# Minibinder mutations against a DUF6296 family protein

The target was a DUF6296 family protein from Streptomycetaceae.

Target sequence: MTISPGSAYALRLRDAVGTVRPAVVTASTRTGPAGHRVFADSDGALQVEIACTGEHRILRSARGLRIISAACLS

Starting binder: VETNSKTKKIIIEILKKFKDPIITIITTIIRTTTTTSEGDSEATTAIEAILNILMRILMIINKIIEALAAD

Backbone model:
Amino acid sequence: MTISPGSAYALRLRDAVGTVRPAVVTASTRTGPAGHRVFADSDGALQVEIACTGEHRILRSARGLRIISAACLS
Amino acid sequence: VETNSKTKKIIIEILKKFKDPIITIITTIIRTTTTTSEGDSEATTAIEAILNILMRILMIINKIIEALAAD
Repeated sequence: MTISPGSAYALRLRDAVGTVRPAVVTASTRTGPAGHRVFADSDGALQVEIACTGEHRILRSARGLRIISAACLS
Repeated sequence: VETNSKTKKIIIEILKKFKDPIITIITTIIRTTTTTSEGDSEATTAIEAILNILMRILMIINKIIEALAAD
């Protein structure tokens, strides 16, 4: 699998029951309400707006899901 | 001030190359945990700790690169 530089983030996620798991989200062509790029997983079930400064906001996710940390993979 | 721009470019390129093995390890861990079992709480805890450390290192490197690029 090939991930383009600057087009992906690794996330650490905490779900509603407290379990932490990793995820990778990749850039889409869309922008979010704040004007930053929207990143999504392969299913589109997790969508995150991530600013170039690294600030992030969940736009779509499973109920109770929180981002613990995010790191740019480029 | 002008000469710092060229030096910053070189440092940024070096830092980007230093990121490559870290990124590879992180993505391998994520791929492995997604496609294999996740019922072993002891193994999951150790993997989470390693990933936490690697992601922290990557975030620091990215922040340094960002600061150099911002002037």

Every structure and binding outcome here was computed rather than measured.

## 1. Isoleucine 30 to tyrosine, glutamate 66 to leucine

Incorporating isoleucine 30 to tyrosine and glutamate 66 to leucine sharply reduced predicted affinity. In the starting binder, Ile30 on helix 1 lay against the target's Pro22, Ala23 and Val24, a hydrophobic stretch of strand, while Glu66 on helix 2 had no regular partner. The mutant could not be placed reliably on the target. A bulky tyrosine may have fitted that patch poorly, but the paired mutations could not be judged separately.

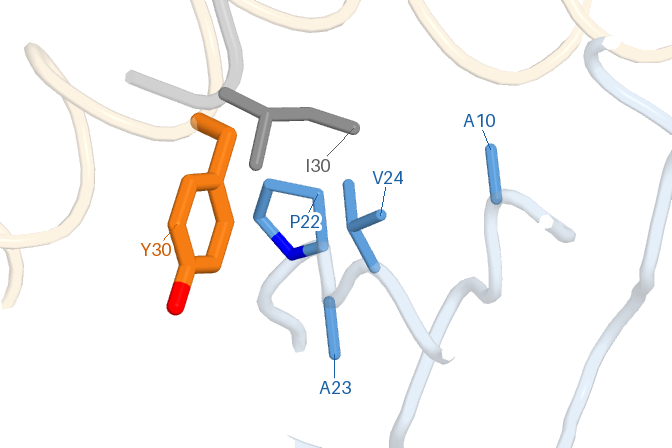
Isoleucine 30 to tyrosine near the target's Pro22, Ala23 and Val24, with the old side chain gray, the new one orange and target residues blue. The close-ups each come from a single predicted structure, whose polar contacts are dashed; the text follows the consensus of the predictions, so the two can differ.

## 2. Threonine 33 to serine, glutamate 66 to glutamine

With threonine 33 to serine and glutamate 66 to glutamine, predicted binding was essentially preserved. The binder's Thr33, on helix 1, had only grazed the target's Pro22, and the smaller serine lost that contact. Gln66 brushed the target's Cys52. Both contacts were marginal, which probably explained the lack of change. The starting design remained the running best.

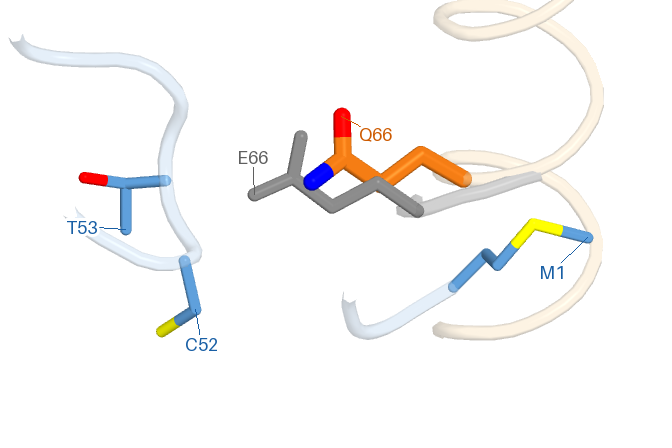
Glutamate 66 to glutamine near the target's Met1, Cys52 and Thr53.

## 3. Asparagine 62 to valine

The predicted effect of asparagine 62 to valine on target engagement was a large reduction. The binder's Asn62, on helix 2, had hydrogen-bonded to the backbone of the target's Cys72, and without it no dependable binding mode emerged. Valine has no polar side-chain group, so it would likely have left that backbone unsatisfied.

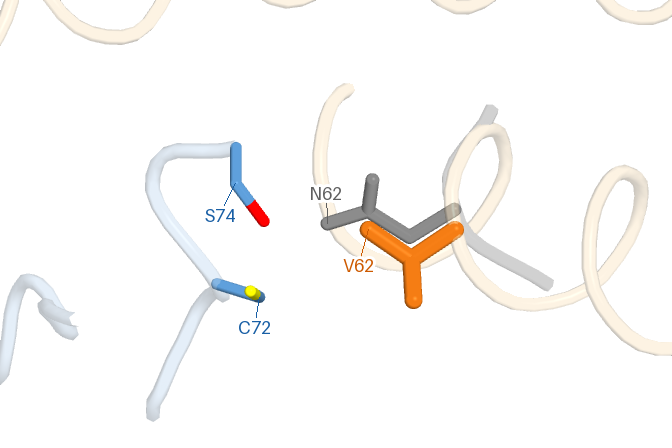
Asparagine 62 to valine, overlaid on the earlier design's pose, beside the target's Cys72 and Ser74.

## 4. Isoleucine 23 to tyrosine, leucine 51 to isoleucine, methionine 55 to alanine

The mutant with isoleucine 23 to tyrosine, leucine 51 to isoleucine and methionine 55 to alanine appeared, in the prediction, to bind far more weakly than the running best. Ile23 on helix 1 had rested on the target's Leu73, and Leu51 on helix 2 on its Pro22. Met55, also on helix 2, had spanned the target's strands at Ala10, Leu11 and Arg12 and at Ser69, Ala70 and Ala71.

The mutant's position on the target was uncertain. Alanine could hardly have covered methionine's broad footprint, although the other mutations may also have contributed.

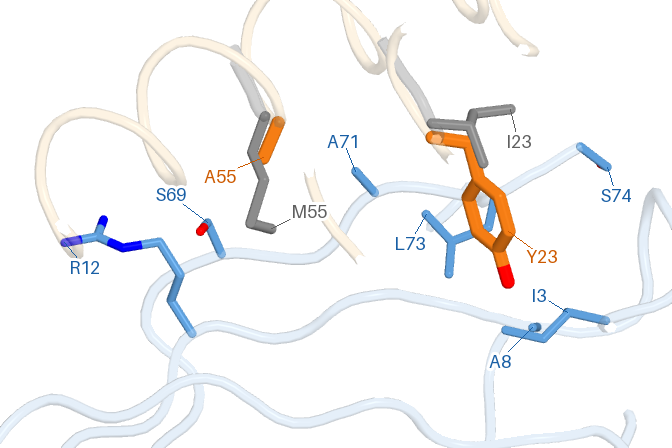
Methionine 55 to alanine and isoleucine 23 to tyrosine, overlaid on the earlier design's pose, with the target's Arg12, Ser69, Ala71 and Leu73.

## 5. Glycine 39 to lysine, methionine 59 to arginine

Introducing glycine 39 to lysine and methionine 59 to arginine boosted predicted affinity, and this mutant became the running best. Binder position 39, in a loop, made no lasting target contact with either residue. On helix 2, Arg59 lay against the target's Ala71 just as Met59 had, since arginine's long carbon stem can also pack on a small hydrophobic residue.

Elsewhere, the binder's Thr33 settled onto the target's Pro22 and its Leu58 gained contact with Leu73. The gain may have reflected a snugger overall fit, and it could not be assigned to either mutation alone.

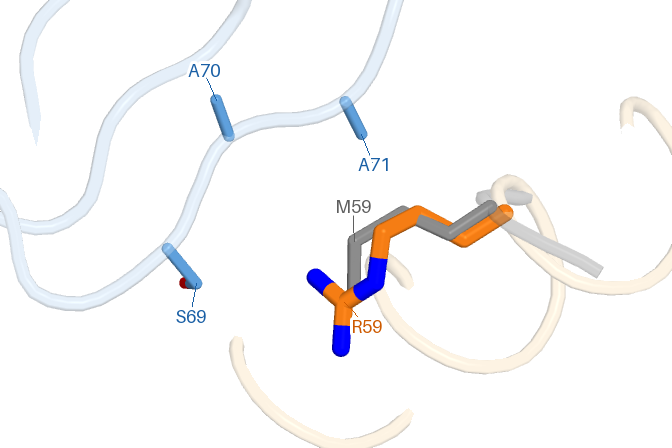
Methionine 59 to arginine beside the target's Ser69, Ala70 and Ala71.

## 6. Asparagine 62 to methionine

Under asparagine 62 to methionine, modelled binding was severely impaired. The binder again gave up the side chain that bonded to the target's Cys72 backbone, and no convincing complex formed. Long, flexible methionine fared as badly as short, branched valine, which suggested that the missing polar amide mattered more than the replacement's shape.

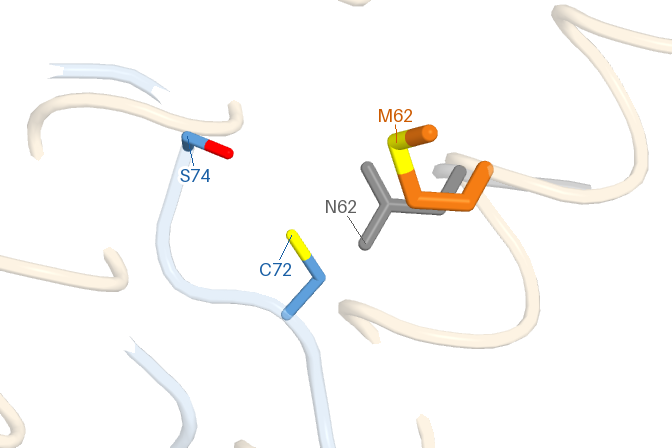
Asparagine 62 to methionine, overlaid on the earlier design's pose, near the target's Cys72 and Ser74.

## 7. Lysine 19 to arginine, leucine 58 to phenylalanine

Together, lysine 19 to arginine and leucine 58 to phenylalanine left predicted target engagement far below that of the running best. Lys19 on helix 1 had hydrogen-bonded to the backbone of the target's Ser74, and Leu58 on helix 2 had nestled against its Ala71 and Leu73. The mutant had no trustworthy placement. Arginine kept the charge with a different geometry, and phenylalanine kept the hydrophobicity with a wider, rigid ring, so either could have spoiled a close fit.

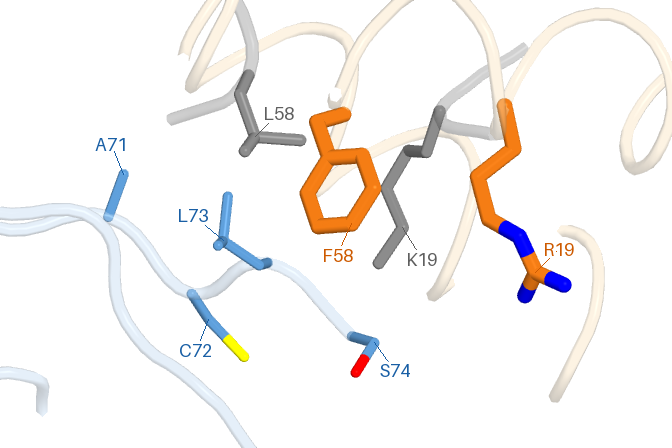
Leucine 58 to phenylalanine and lysine 19 to arginine near the target's Ala71, Cys72, Leu73 and Ser74.

## 8. Isoleucine 30 to glutamate

The isoleucine 30 to glutamate mutant had a much lower computed affinity than the running best. This lone change put a charge where the binder had covered the target's Pro22, Ala23 and Val24, and the prediction found no clear way to dock it. Burying a carboxylate against nonpolar residues is costly. Taken with the tyrosine mutant, this hinted that the patch preferred a compact aliphatic side chain.

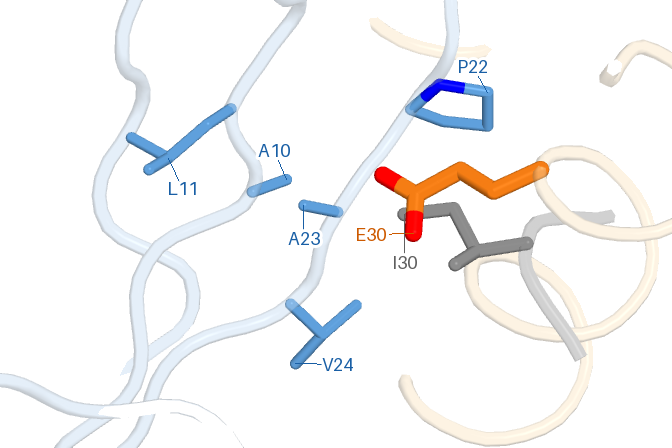
Isoleucine 30 to glutamate with the target's Ala10, Leu11, Pro22, Ala23 and Val24.

## 9. Isoleucine 23 to arginine

Incorporating isoleucine 23 to arginine did not appreciably alter predicted affinity. The binder's Arg23 still rested on the target's Leu73 and added a hydrogen bond to its backbone, while the binder's Ile26 also came into contact with Leu73. The extra contacts brought no clear benefit, perhaps because a hydrogen bond near solvent largely replaces one made with water. The mutation was not carried forward.

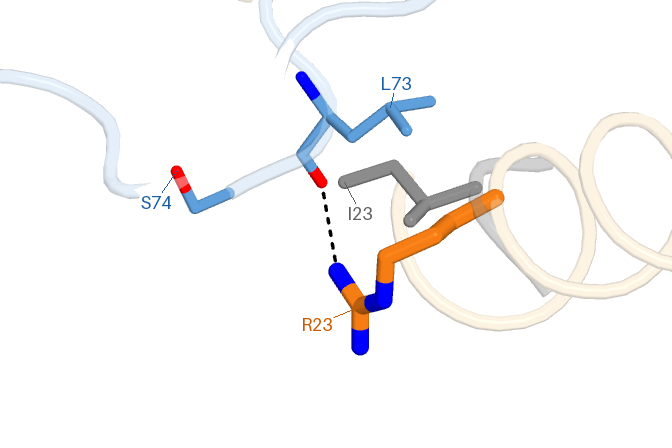
Isoleucine 23 to arginine beside the target's Leu73 and Ser74.

## 10. Isoleucine 23 to valine, glutamate 48 to valine, methionine 55 to tryptophan

With isoleucine 23 to valine, glutamate 48 to valine and methionine 55 to tryptophan, predicted binding was badly impaired. Glu48 on helix 2 had formed a salt bridge with the target's Arg12 and leaned on its Val20. Valine removed that charge, tryptophan put a large ring system in Met55's place across the target's strands, and Val23 shortened the side chain facing its Leu73. No reliable complex resulted. Lost charge pairing and crowding were both plausible causes.

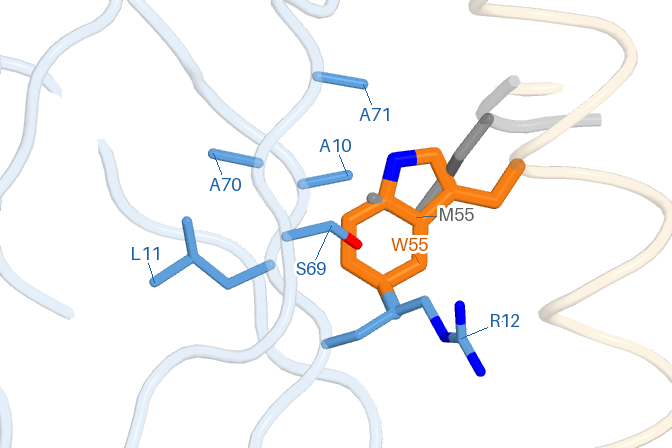
Methionine 55 to tryptophan among the target's Ala10, Leu11, Arg12, Ser69, Ala70 and Ala71.

## 11. Isoleucine 30 to phenylalanine, arginine 59 to histidine

The computed effect of isoleucine 30 to phenylalanine plus arginine 59 to histidine was a steep drop in target engagement. The binder's Ile30 had covered the target's Pro22 to Val24, and its Arg59 had lain on Ala71, but the mutant's contacts could not be established. Phenylalanine is nonpolar, so any fault at position 30 was probably one of shape. Histidine's shorter reach could also have been responsible.

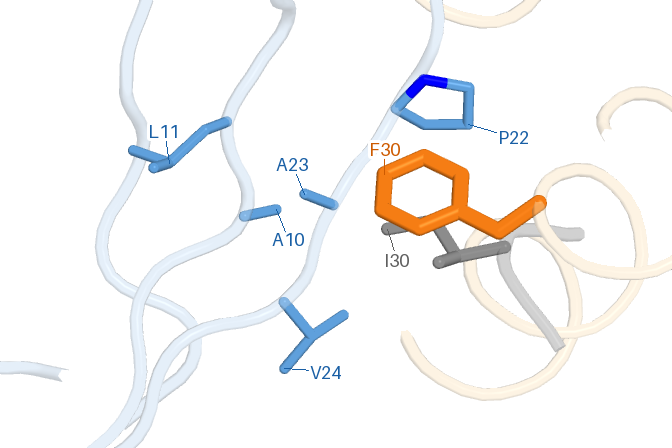
Isoleucine 30 to phenylalanine near the target's Pro22, Ala23 and Val24.

## 12. Isoleucine 30 to lysine, methionine 55 to phenylalanine

The mutant carrying isoleucine 30 to lysine and methionine 55 to phenylalanine seemed to have far lower predicted affinity than the running best. It found no well-defined position on the target. Lysine brought a charge to the target's nonpolar patch around Pro22, and phenylalanine lacked the flexibility that presumably let methionine follow the surface between Ala10 and Ala71. Either might have been enough to upset the fit.

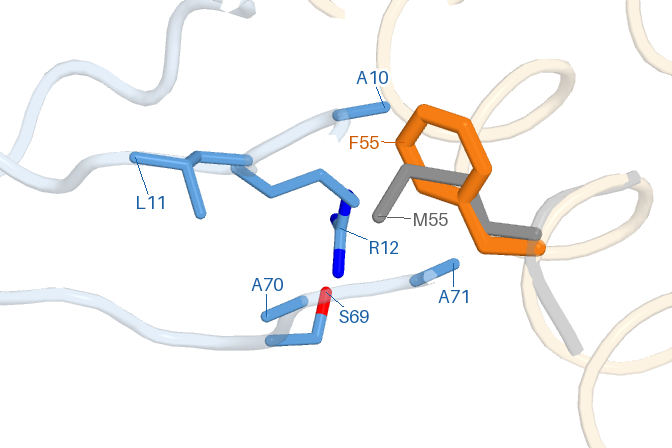
Methionine 55 to phenylalanine, overlaid on the earlier design's pose, with the target's Ala10, Arg12, Ser69 and Ala71.

## 13. Isoleucine 23 to valine, threonine 32 to lysine, asparagine 52 to glutamate

Combining isoleucine 23 to valine, threonine 32 to lysine and asparagine 52 to glutamate raised predicted affinity, giving a new running best. The binder's Val23 kept the contact with the target's Leu73, so it was unlikely to have caused the loss in mutant 10. Position 32 on helix 1 had no persistent target contact before or after.

On helix 2, Asn52 had simply rested against the target's Arg12. Glu52 kept that packing and added a salt bridge to Arg12 and a hydrogen bond to the target's Ser69. A longer, negatively charged side chain suited those neighbours and was the likeliest source of the gain, though it was not tested alone.

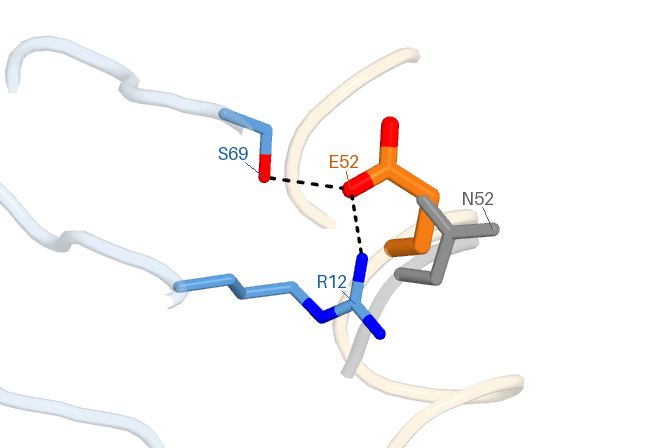
Asparagine 52 to glutamate beside the target's Arg12 and Ser69.

## 14. Glutamate 48 to aspartate, glutamate 52 to isoleucine, leucine 58 to phenylalanine

Under glutamate 48 to aspartate, glutamate 52 to isoleucine and leucine 58 to phenylalanine, modelled binding was greatly impaired. Both binder glutamates had paired with the target's Arg12. Aspartate shortened one, and isoleucine could make neither the other's salt bridge nor its bond to Ser69. Phe58 replaced a leucine resting on the target's Leu73, as in mutant 7, and the complex was again unresolved. That repetition cast suspicion on the ring without isolating it.

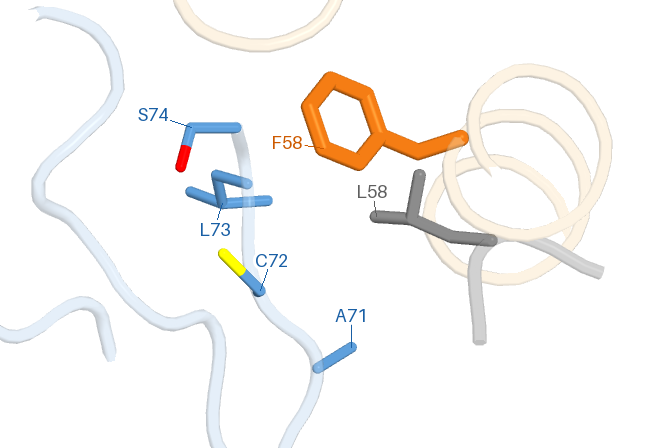
Leucine 58 to phenylalanine near the target's Ala71, Cys72, Leu73 and Ser74.

## 15. Valine 1 to serine

The predicted effect of valine 1 to serine on target engagement was an improvement, and this mutant became the running best. The position lay in a loop at the binder's N-terminus, and neither residue held any contact with the target. The contacts did not explain the gain.

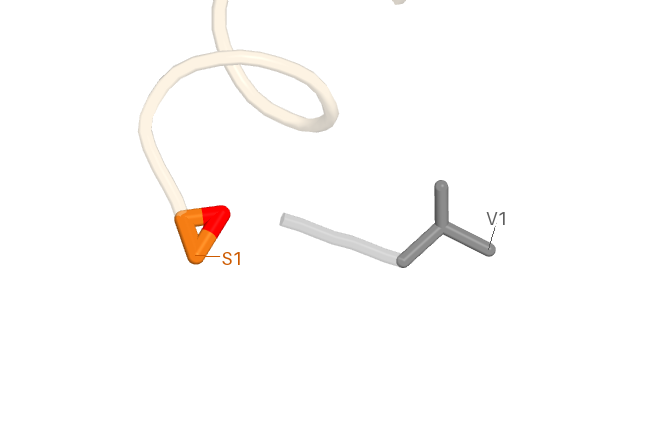
Valine 1 to serine, with the old binder overlaid on the new pose and no target residue close enough to draw.

## 16. Arginine 59 to alanine

The arginine 59 to alanine mutant appeared to have a lower computed affinity than the running best. By this stage, the binder's Arg59 both lay on the target's Ala71 and hydrogen-bonded to the backbone of its Ala70. Alanine kept neither contact. The binder's Glu52 also lost its salt bridge to Arg12 and its bond to Ser69, suggesting that Arg59 helped hold this part of helix 2 in place against the target.

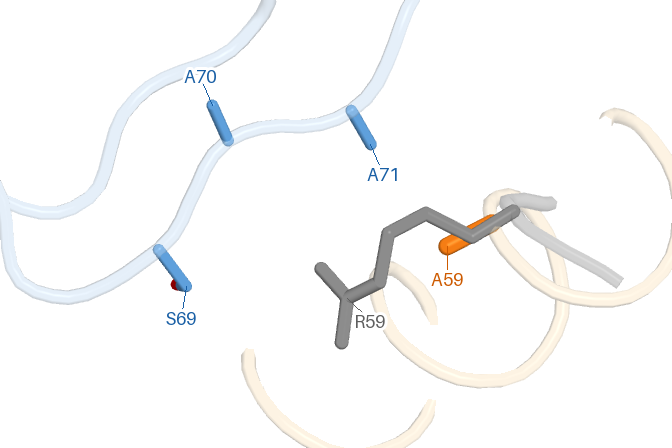
Arginine 59 to alanine beside the target's Ser69, Ala70 and Ala71.

## The overall best design

Mutant 15 was the overall best, with a confidently modelled interface and far better predicted binding than the start. It carried Ser1, Val23, Lys32, Lys39, Glu52 and Arg59.

Final binder: SETNSKTKKIIIEILKKFKDPIVTIITTIIRKTTTTSEKDSEATTAIEAILEILMRILRIINKIIEALAAD

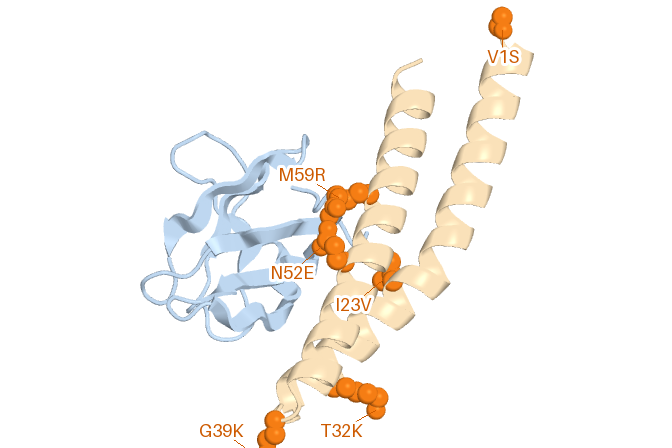
The final complex, with the target pale blue, the binder pale orange and side chains that differ from the start as orange spheres.

## What this target wants from a binder

The predictions favored a non-aromatic hydrophobic centre. The binder's Ile30 covered the target's Pro22 to Val24, Met55 spanned Ala10 to Arg12 and Ser69 to Ala71, Leu51 met Arg12 and Pro22, and Leu58 met Leu73. Every mutant with a ring or charge at 30, a ring or alanine at 55, or phenylalanine at 58 fared far worse, although only glutamate at 30 was tested alone.

Around that centre, the predictions favored polar side chains with the right reach: Glu48 and Glu52 for the target's Arg12, and Lys19, Arg59 and Asn62 for the backbone of its Ser74, Ala70 and Cys72, respectively. Single mutations supported Asn62 and Arg59 most directly. Binder position 23 was more forgiving, accepting isoleucine, valine or arginine against the target's Leu73. The changes most clearly disfavored were a nonpolar residue at 62, a negative charge at 30 and trimming the side chain at 59.